A proline set in a largely hydrophobic loop marks the binding site on the target, deoxyuridine 5'-triphosphate nucleotidohydrolase from Leptospiraceae. The binder is a 63-residue minibinder with three helices. All structures and outcomes described here are computed rather than measured, and real binding may differ.

Target sequence: MKIFVQKLRPNAELPLLQTKQAAGYDIHACLDSKLVLEPGNVGLVPTGLSFAIPQEFHFEIRPRSGFSTKNRILIPNSPGTIDSDYRGELMIPLLNLGDSSFIIEHGMRIAQLLIRKTWYADWELVSEFADRTERGANGFGSTGH

Starting binder sequence: SDERYERGARAAVRYMAQRWTVDEARELLDLAEANPGNSPRFLRVMERLLEATKERERERRRR

A model of the two together, with the target as the first chain:
């Protein structure tokens, strides 16, 4: 599938597939100078990329589990949804939950991007359902009354 | 400061627990525990995330 991407700055790095079977693409920081992130702070890290996502898809932004647990960095709004009509720079919020400053440098792989299919529905209002299922009205794993 | 750390951690746990599955949170905690460089403070935040996802799942089941 083809997805158009713009480099907003010449040193931006395109998304990179970690392995042949990886579900996500590595996303890189695009920085002119180091960003220092103190414990407890959130920094908004630019990627230098914008995308024209086809309407049938959206992006999901998730932590790289190894990077997060090695460096004690979370993406506090993960999983983040990037809608198909967003044309702005992809920005990654990082939260430092380590005990010391964390330095973010250009080219660091700070997140992963997953391409997800977006399903749209034509809602049809009904007064009752015609079929029965074993689950019935037992949503959320309860038998509630 | 300790206050800033706790505010960031609490906000992240609240948001992520509404979206992450128990299995995803467990995997993250397991990876964090396997890394000897991680502090008790960080591991406690990961444990809180796992517990929050479990609580959300239990609440969904009661409804």

That proline, target Pro76, lies against Ala12 and Met16 of the binder's first helix. The second helix rests on target Ser65 and Thr69 and places Glu24 opposite target Arg62. The third brings Phe42 and Met46 onto a surface that includes target Leu74 and Leu97, and an arginine-rich tail reaches target Phe140. Each trial applies one or more swaps to the running best, which at first is the starting design.

In trial 1, with E24Q, the modelled complex seems far more loosely bound. Binder Glu24 forms a salt bridge with target Arg62, and with glutamine in its place the binder cannot be positioned reliably. The two side chains are nearly the same size and shape, so the loss of negative charge is the likely cause. Glu24 stays.

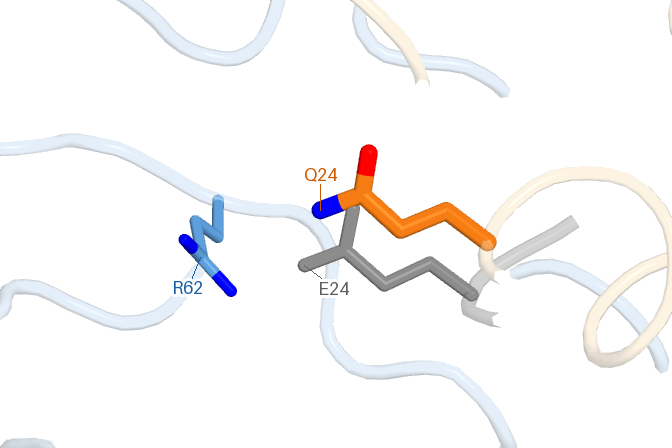
The E24Q swap beside target Arg62, with the old side chain in gray, the new one in orange and the target residue in blue. In every panel, a dashed line is a polar contact in that particular model; only those that persist from model to model count as bonds in the text.

Trial 2 combines R60P and R62A in the binder's tail, and predicted affinity goes up. Arg60 lies against target Phe140, which Pro60 only grazes, and Ala62 gives up a faint contact with target Phe140 and Ser142. Binder Arg61 and Arg63 also lose their packing on target Gly141 and Phe140, respectively. These losses do not explain the gain, and this trial cannot separate the swaps. Both enter the running best.

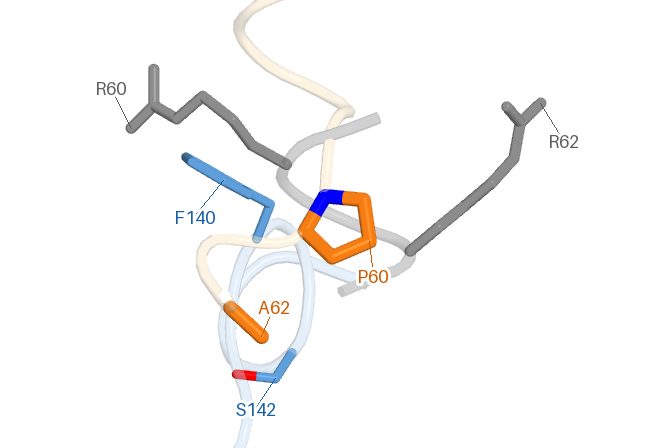
The R60P and R62A swaps with target Phe140 and Ser142.

As a variant of the running best, N35Y in trial 3 is predicted to bind about equally well. Asn35, in the loop after the second helix, just brushes target Thr69 and Lys70, whereas tyrosine packs against Lys70. Meanwhile binder Asn38 stops packing against target Arg72, and binder Ser39 loses its hydrogen bond to target Asp99. The gain and losses may cancel, and the swap is not kept.

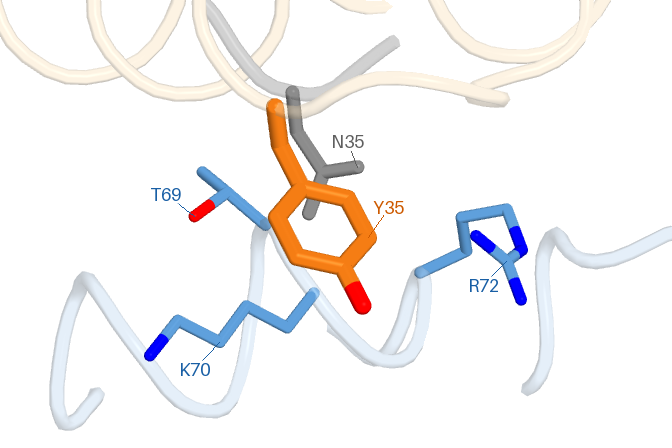
The N35Y swap with target Thr69, Lys70 and Arg72.

With G8W and E24S in trial 4, the complex is expected to be much looser. Gly8, in the first helix, makes only marginal contact with target Leu95, and the variant has no dependable binding geometry. Serine removes the charge that pairs with target Arg62, which trial 1 suggests is damaging enough. Tryptophan may also be too bulky here, but its effect is not isolated. Neither swap is retained.

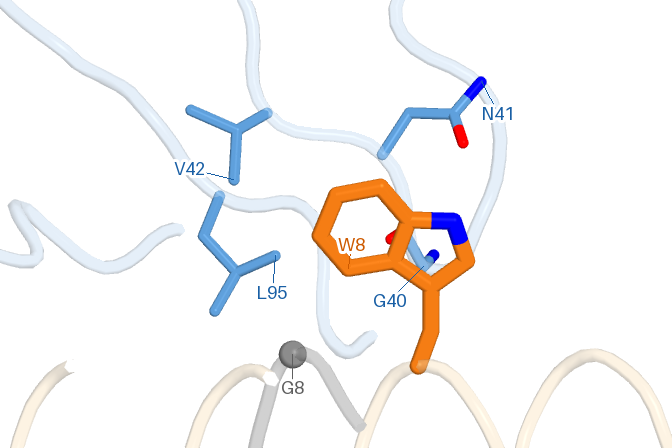
The G8W swap with target Gly40, Asn41, Val42 and Leu95.

Trial 5 pairs M16I with R19G, and computed affinity drops sharply. In the running best, Met16 covers target Leu74 and Pro76 while Arg19 lies along target Pro79. The variant's placement is too uncertain to assign contacts. Isoleucine has less reach than methionine, and glycine both removes a side chain and tends to destabilize a helix, so either could contribute. The pair is discarded.

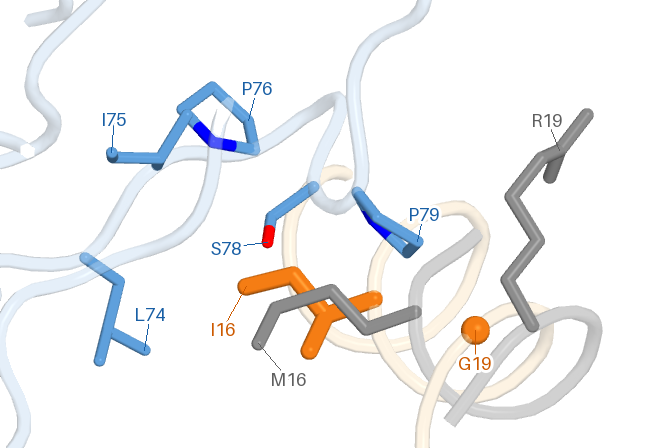
The M16I and R19G swaps with target Leu74, Ile75, Pro76, Ser78 and Pro79.

The variant in trial 6, carrying W20T and S39Y, is predicted to be a far weaker binder. Trp20, in the turn after the first helix, rests on target Pro63 and hydrogen-bonds to the backbone of target Ser78. Ser39, in the next loop, hydrogen-bonds to target Asp99. No convincing bound arrangement emerges after the swaps. Threonine probably cannot replace the broad surface and well-placed donor of the indole ring, although the tyrosine may share the blame. The running best is unchanged.

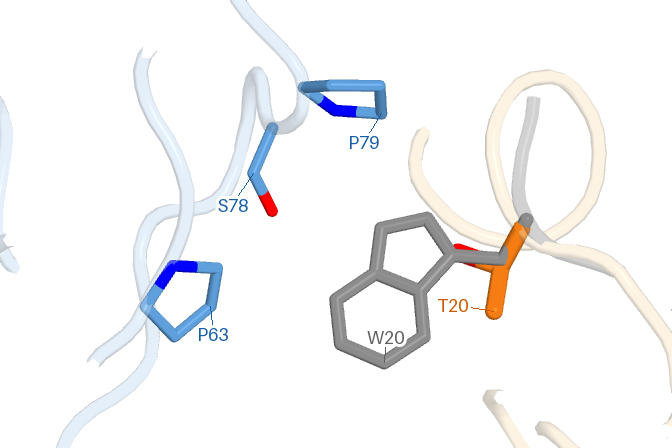
The W20T swap, with the variant laid onto the earlier design's pose, beside target Pro63, Ser78 and Pro79.

With A12V in trial 7, the modelled complex seems much more loosely bound. Ala12 sits against target Pro76, and valine extends that contact to target Leu74 and Leu95, but binder Met16 loses its hold on Leu74. The branched side chain plausibly crowds a closely fitted patch at its neighbor's expense, so touching more of the target need not improve the fit. Alanine is retained.

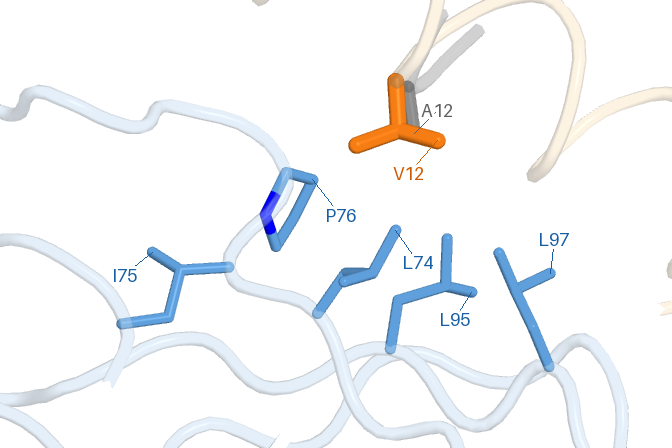
The A12V swap with target Leu74, Ile75, Pro76, Leu95 and Leu97.

Trial 8 makes M16S alone, and predicted affinity falls steeply. Methionine's packing against target Leu74 and Pro76 gives way to a complex with no well-defined arrangement. A short, polar serine presumably cannot cover this hydrophobic patch. The result shows that position 16 is sensitive even with binder Arg19 intact, and the swap is dropped.

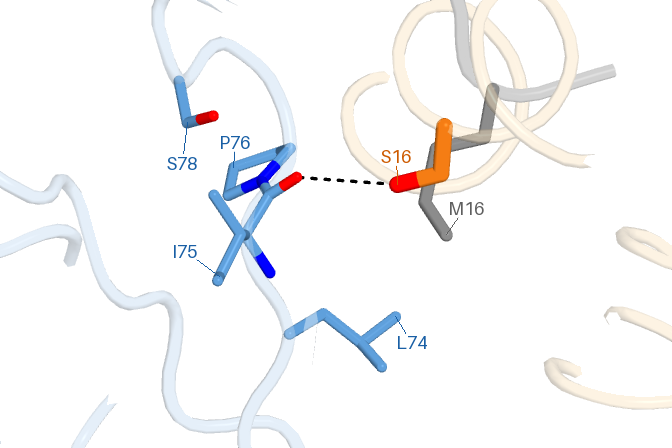
The M16S swap with target Leu74, Ile75, Pro76 and Ser78.

As a variant of the running best, E24V in trial 9 is a far weaker binder in the prediction. Valine cannot form the salt bridge to target Arg62, and the binder's position again becomes uncertain. Glutamine, serine and valine differ in size and polarity but all lack a charge, which supports a need for the carboxylate. Glu24 remains.

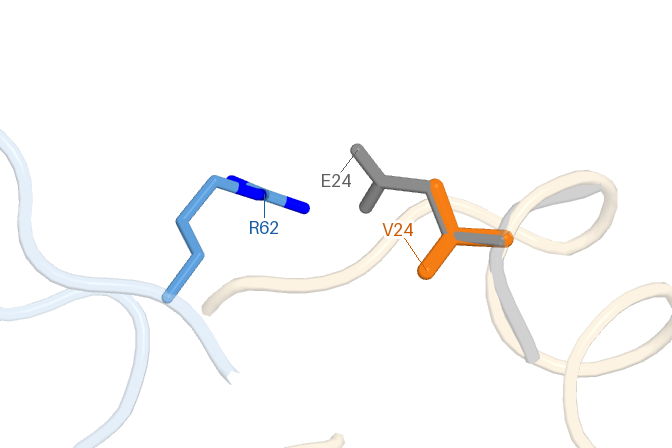
The E24V swap, with the variant laid onto the earlier design's pose, beside target Arg62.

With Y5F in trial 10, the computed complex appears far less tightly bound. Tyr5, early in the first helix, both packs against target Leu97 and hydrogen-bonds to its backbone. Phenylalanine keeps the ring and lacks only the hydroxyl, yet the variant cannot be placed with confidence. That hydrogen bond therefore seems to anchor this end of the helix, and tyrosine stays.

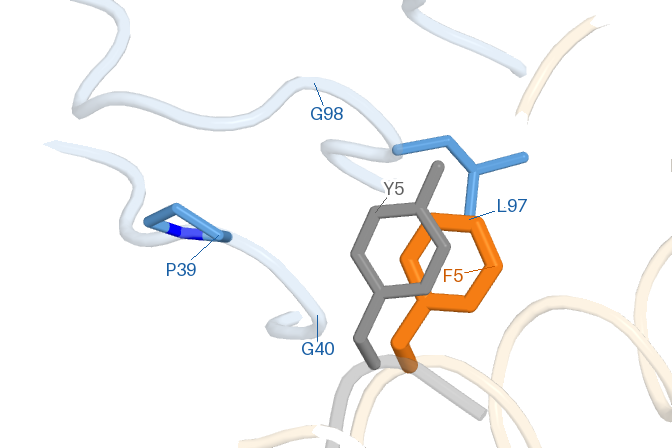
The Y5F swap with target Pro39, Gly40, Leu97 and Gly98.

Trial 11 introduces N35E, and predicted affinity rises. Where asparagine only skims target Thr69 and Lys70, glutamate packs along Lys70, although binder Ser39 loses its hydrogen bond to target Asp99. The charges are complementary, but no salt bridge appears. The benefit may come from a longer, flexible polar side chain that reaches the lysine without disturbing binder Asn38 as tyrosine does. N35E joins the running best.

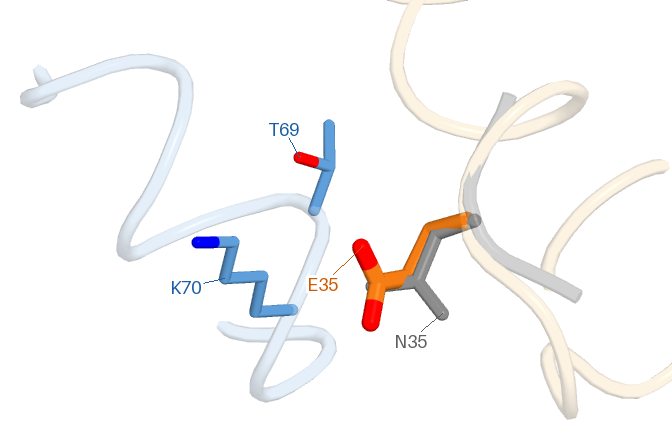
The N35E swap with target Thr69 and Lys70.

The G8N variant of trial 12 is predicted to be a stronger binder than the running best. Glycine scarcely reaches target Gly40 and Leu95, whereas asparagine hydrogen-bonds to the Gly40 backbone and lies against Leu95. Binder Tyr5 gains packing on Gly40, and at target Asp99 the hydrogen bond from binder Ser39 returns while the salt bridge from binder Arg41 disappears. A modest polar side chain appears to fill a gap and satisfy a backbone group at once. The swap is carried forward.

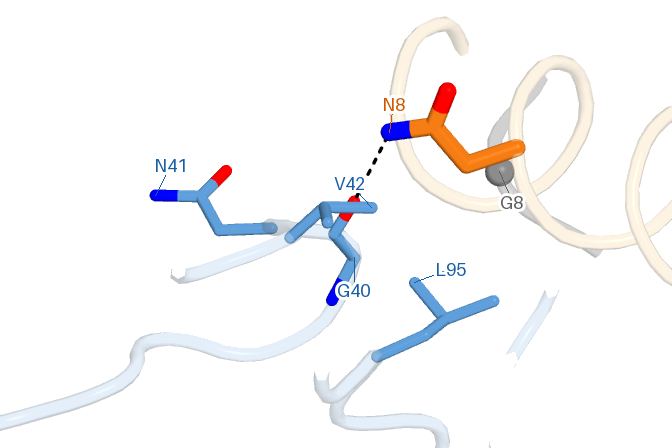
The G8N swap with target Gly40, Asn41, Val42 and Leu95.

With E59M in trial 13, the modelled complex seems about as tightly bound as before. Glu59, in the tail, has only a glancing contact with target Phe140, and methionine makes no lasting contact at all. A hydrophobic side chain apparently finds nothing to settle against from here, and the swap is not adopted.

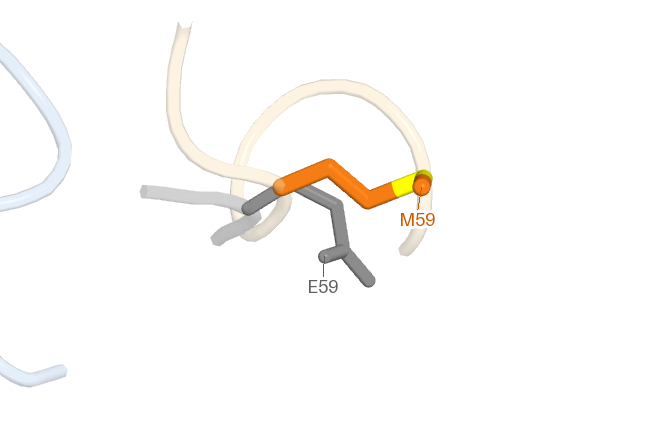
The E59M swap, with no target residue close enough to be drawn.

Trial 14 restores a starting residue with P60R, and computed affinity is essentially flat. Proline and arginine both merely graze target Phe140. Proline thus seems dispensable in this background, which hints that R62A accounts for the gain in trial 2, though other positions have changed since then. The running best keeps Pro60.

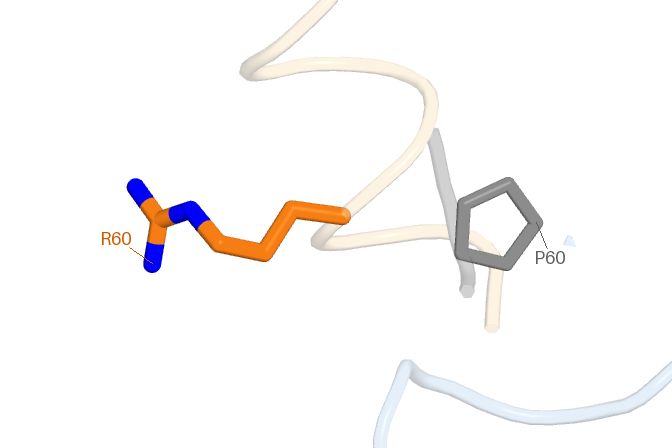
The P60R swap, with the old binder laid onto the new pose and no target residue near enough to be drawn.

As a variant of the running best, P60D in trial 15 is expected to be a comparably effective binder. Aspartate loses even the slight contact that proline has with target Phe140. Rigid, positive and negative side chains all fare alike here, suggesting that the position contributes little to the interface. Pro60 again stays.

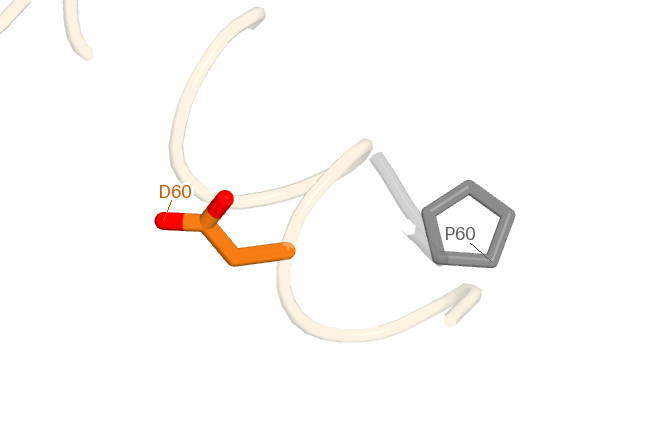
The P60D swap, with the old binder laid onto the new pose and no target residue within drawing range.

With E59A in trial 16, the complex is predicted to hold together about as well. Trimming the side chain to alanine removes its faint contact with target Phe140. Together with the methionine result, this implies that neither charge nor length matters much at this tail position. Glu59 is left in place.

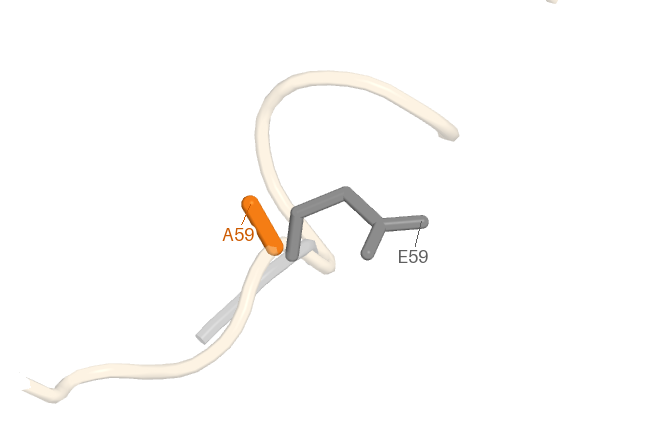
The E59A swap, with no target residue close enough to be shown.

Trial 17 makes E35Q, and predicted affinity stays level. Glutamine preserves the packing against target Lys70 and also rests on target Thr69. Reach therefore seems more important than charge at position 35, in contrast to position 24, where the same chemical change is very costly. With no clear gain, the running best retains Glu35.

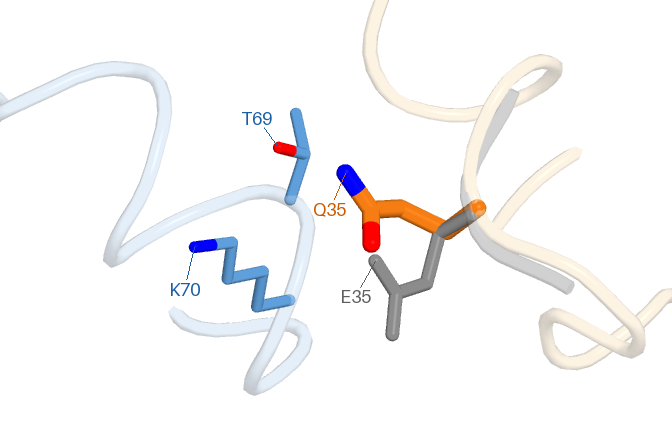
The E35Q swap with target Thr69 and Lys70.

The variant in trial 18, carrying S39P and M46L, is modelled as a roughly equal binder. Proline trades serine's hydrogen bond to target Asp99 for packing against target Arg72 and Asp99, while leucine in the third helix keeps methionine's contact with target Leu74. Binder Arg4 gains packing on target Asn41, and binder Arg41 recovers its salt bridge to Asp99. These exchanges may balance, and neither swap is carried forward.

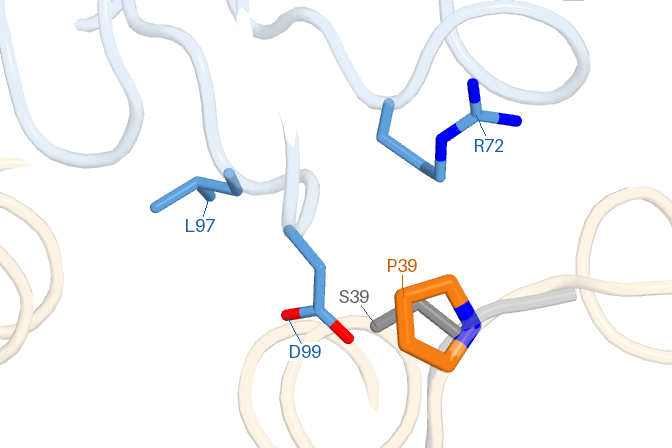
The S39P swap with target Arg72, Leu97 and Asp99.

With A9L in trial 19, the predicted complex seems far more loosely bound. Ala9 lightly touches target Leu95 and Leu97. Leucine packs against Leu97, but binder Arg4 loses its contact with target Gly40. As at position 12, added bulk may prevent the first helix from seating closely, although the contact changes are small for so large a loss. The swap is rejected.

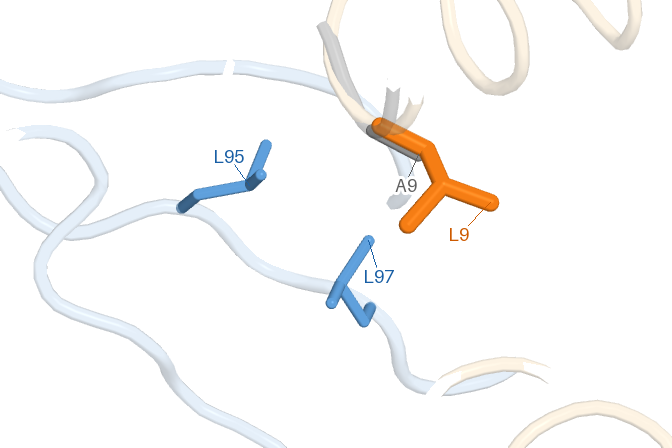
The A9L swap with target Leu95 and Leu97.

The overall best is the design from trial 12, which carries G8N, N35E, R60P and R62A. It is predicted to bind far better than the starting design, and its interface is modelled with confidence.

Final binder sequence: SDERYERNARAAVRYMAQRWTVDEARELLDLAEAEPGNSPRFLRVMERLLEATKEREREPRAR

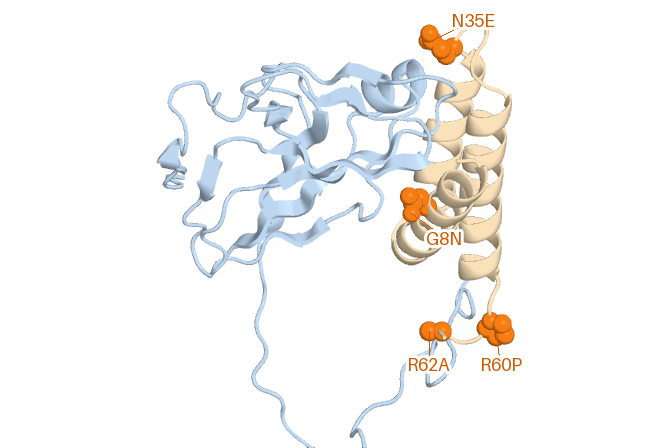
The whole final complex, with the target in pale blue, the binder in pale orange and the side chains changed by G8N, N35E, R60P and R62A as orange spheres.

The predictions favor a binder whose first helix fits closely over target Leu74, Pro76, Leu95 and Leu97. On that helix they call for tyrosine at position 5 to bond with the Leu97 backbone, asparagine at 8 to bond with the target Gly40 backbone, small residues at 9 and 12, and a long hydrophobic side chain at 16. Beyond it, they favor a negative charge at binder position 24, facing target Arg62, and glutamate or glutamine at 35, alongside target Lys70. Binder Arg19 and Trp20 appear worth preserving, although each is changed only together with another residue. Binder Leu28, Leu31, Ala32, Asn38 and Phe42 surround target Thr69, but their tolerance for change is untested.

The changes to avoid, on these predictions, are neutralizing Glu24, removing the Tyr5 hydroxyl, making position 16 small and polar, and enlarging Ala9 or Ala12. Binder positions 39 and 46 accept proline and leucine as a pair, and tail positions 59 and 60 tolerate varied chemistry, with no apparent need to hold on to target Phe140.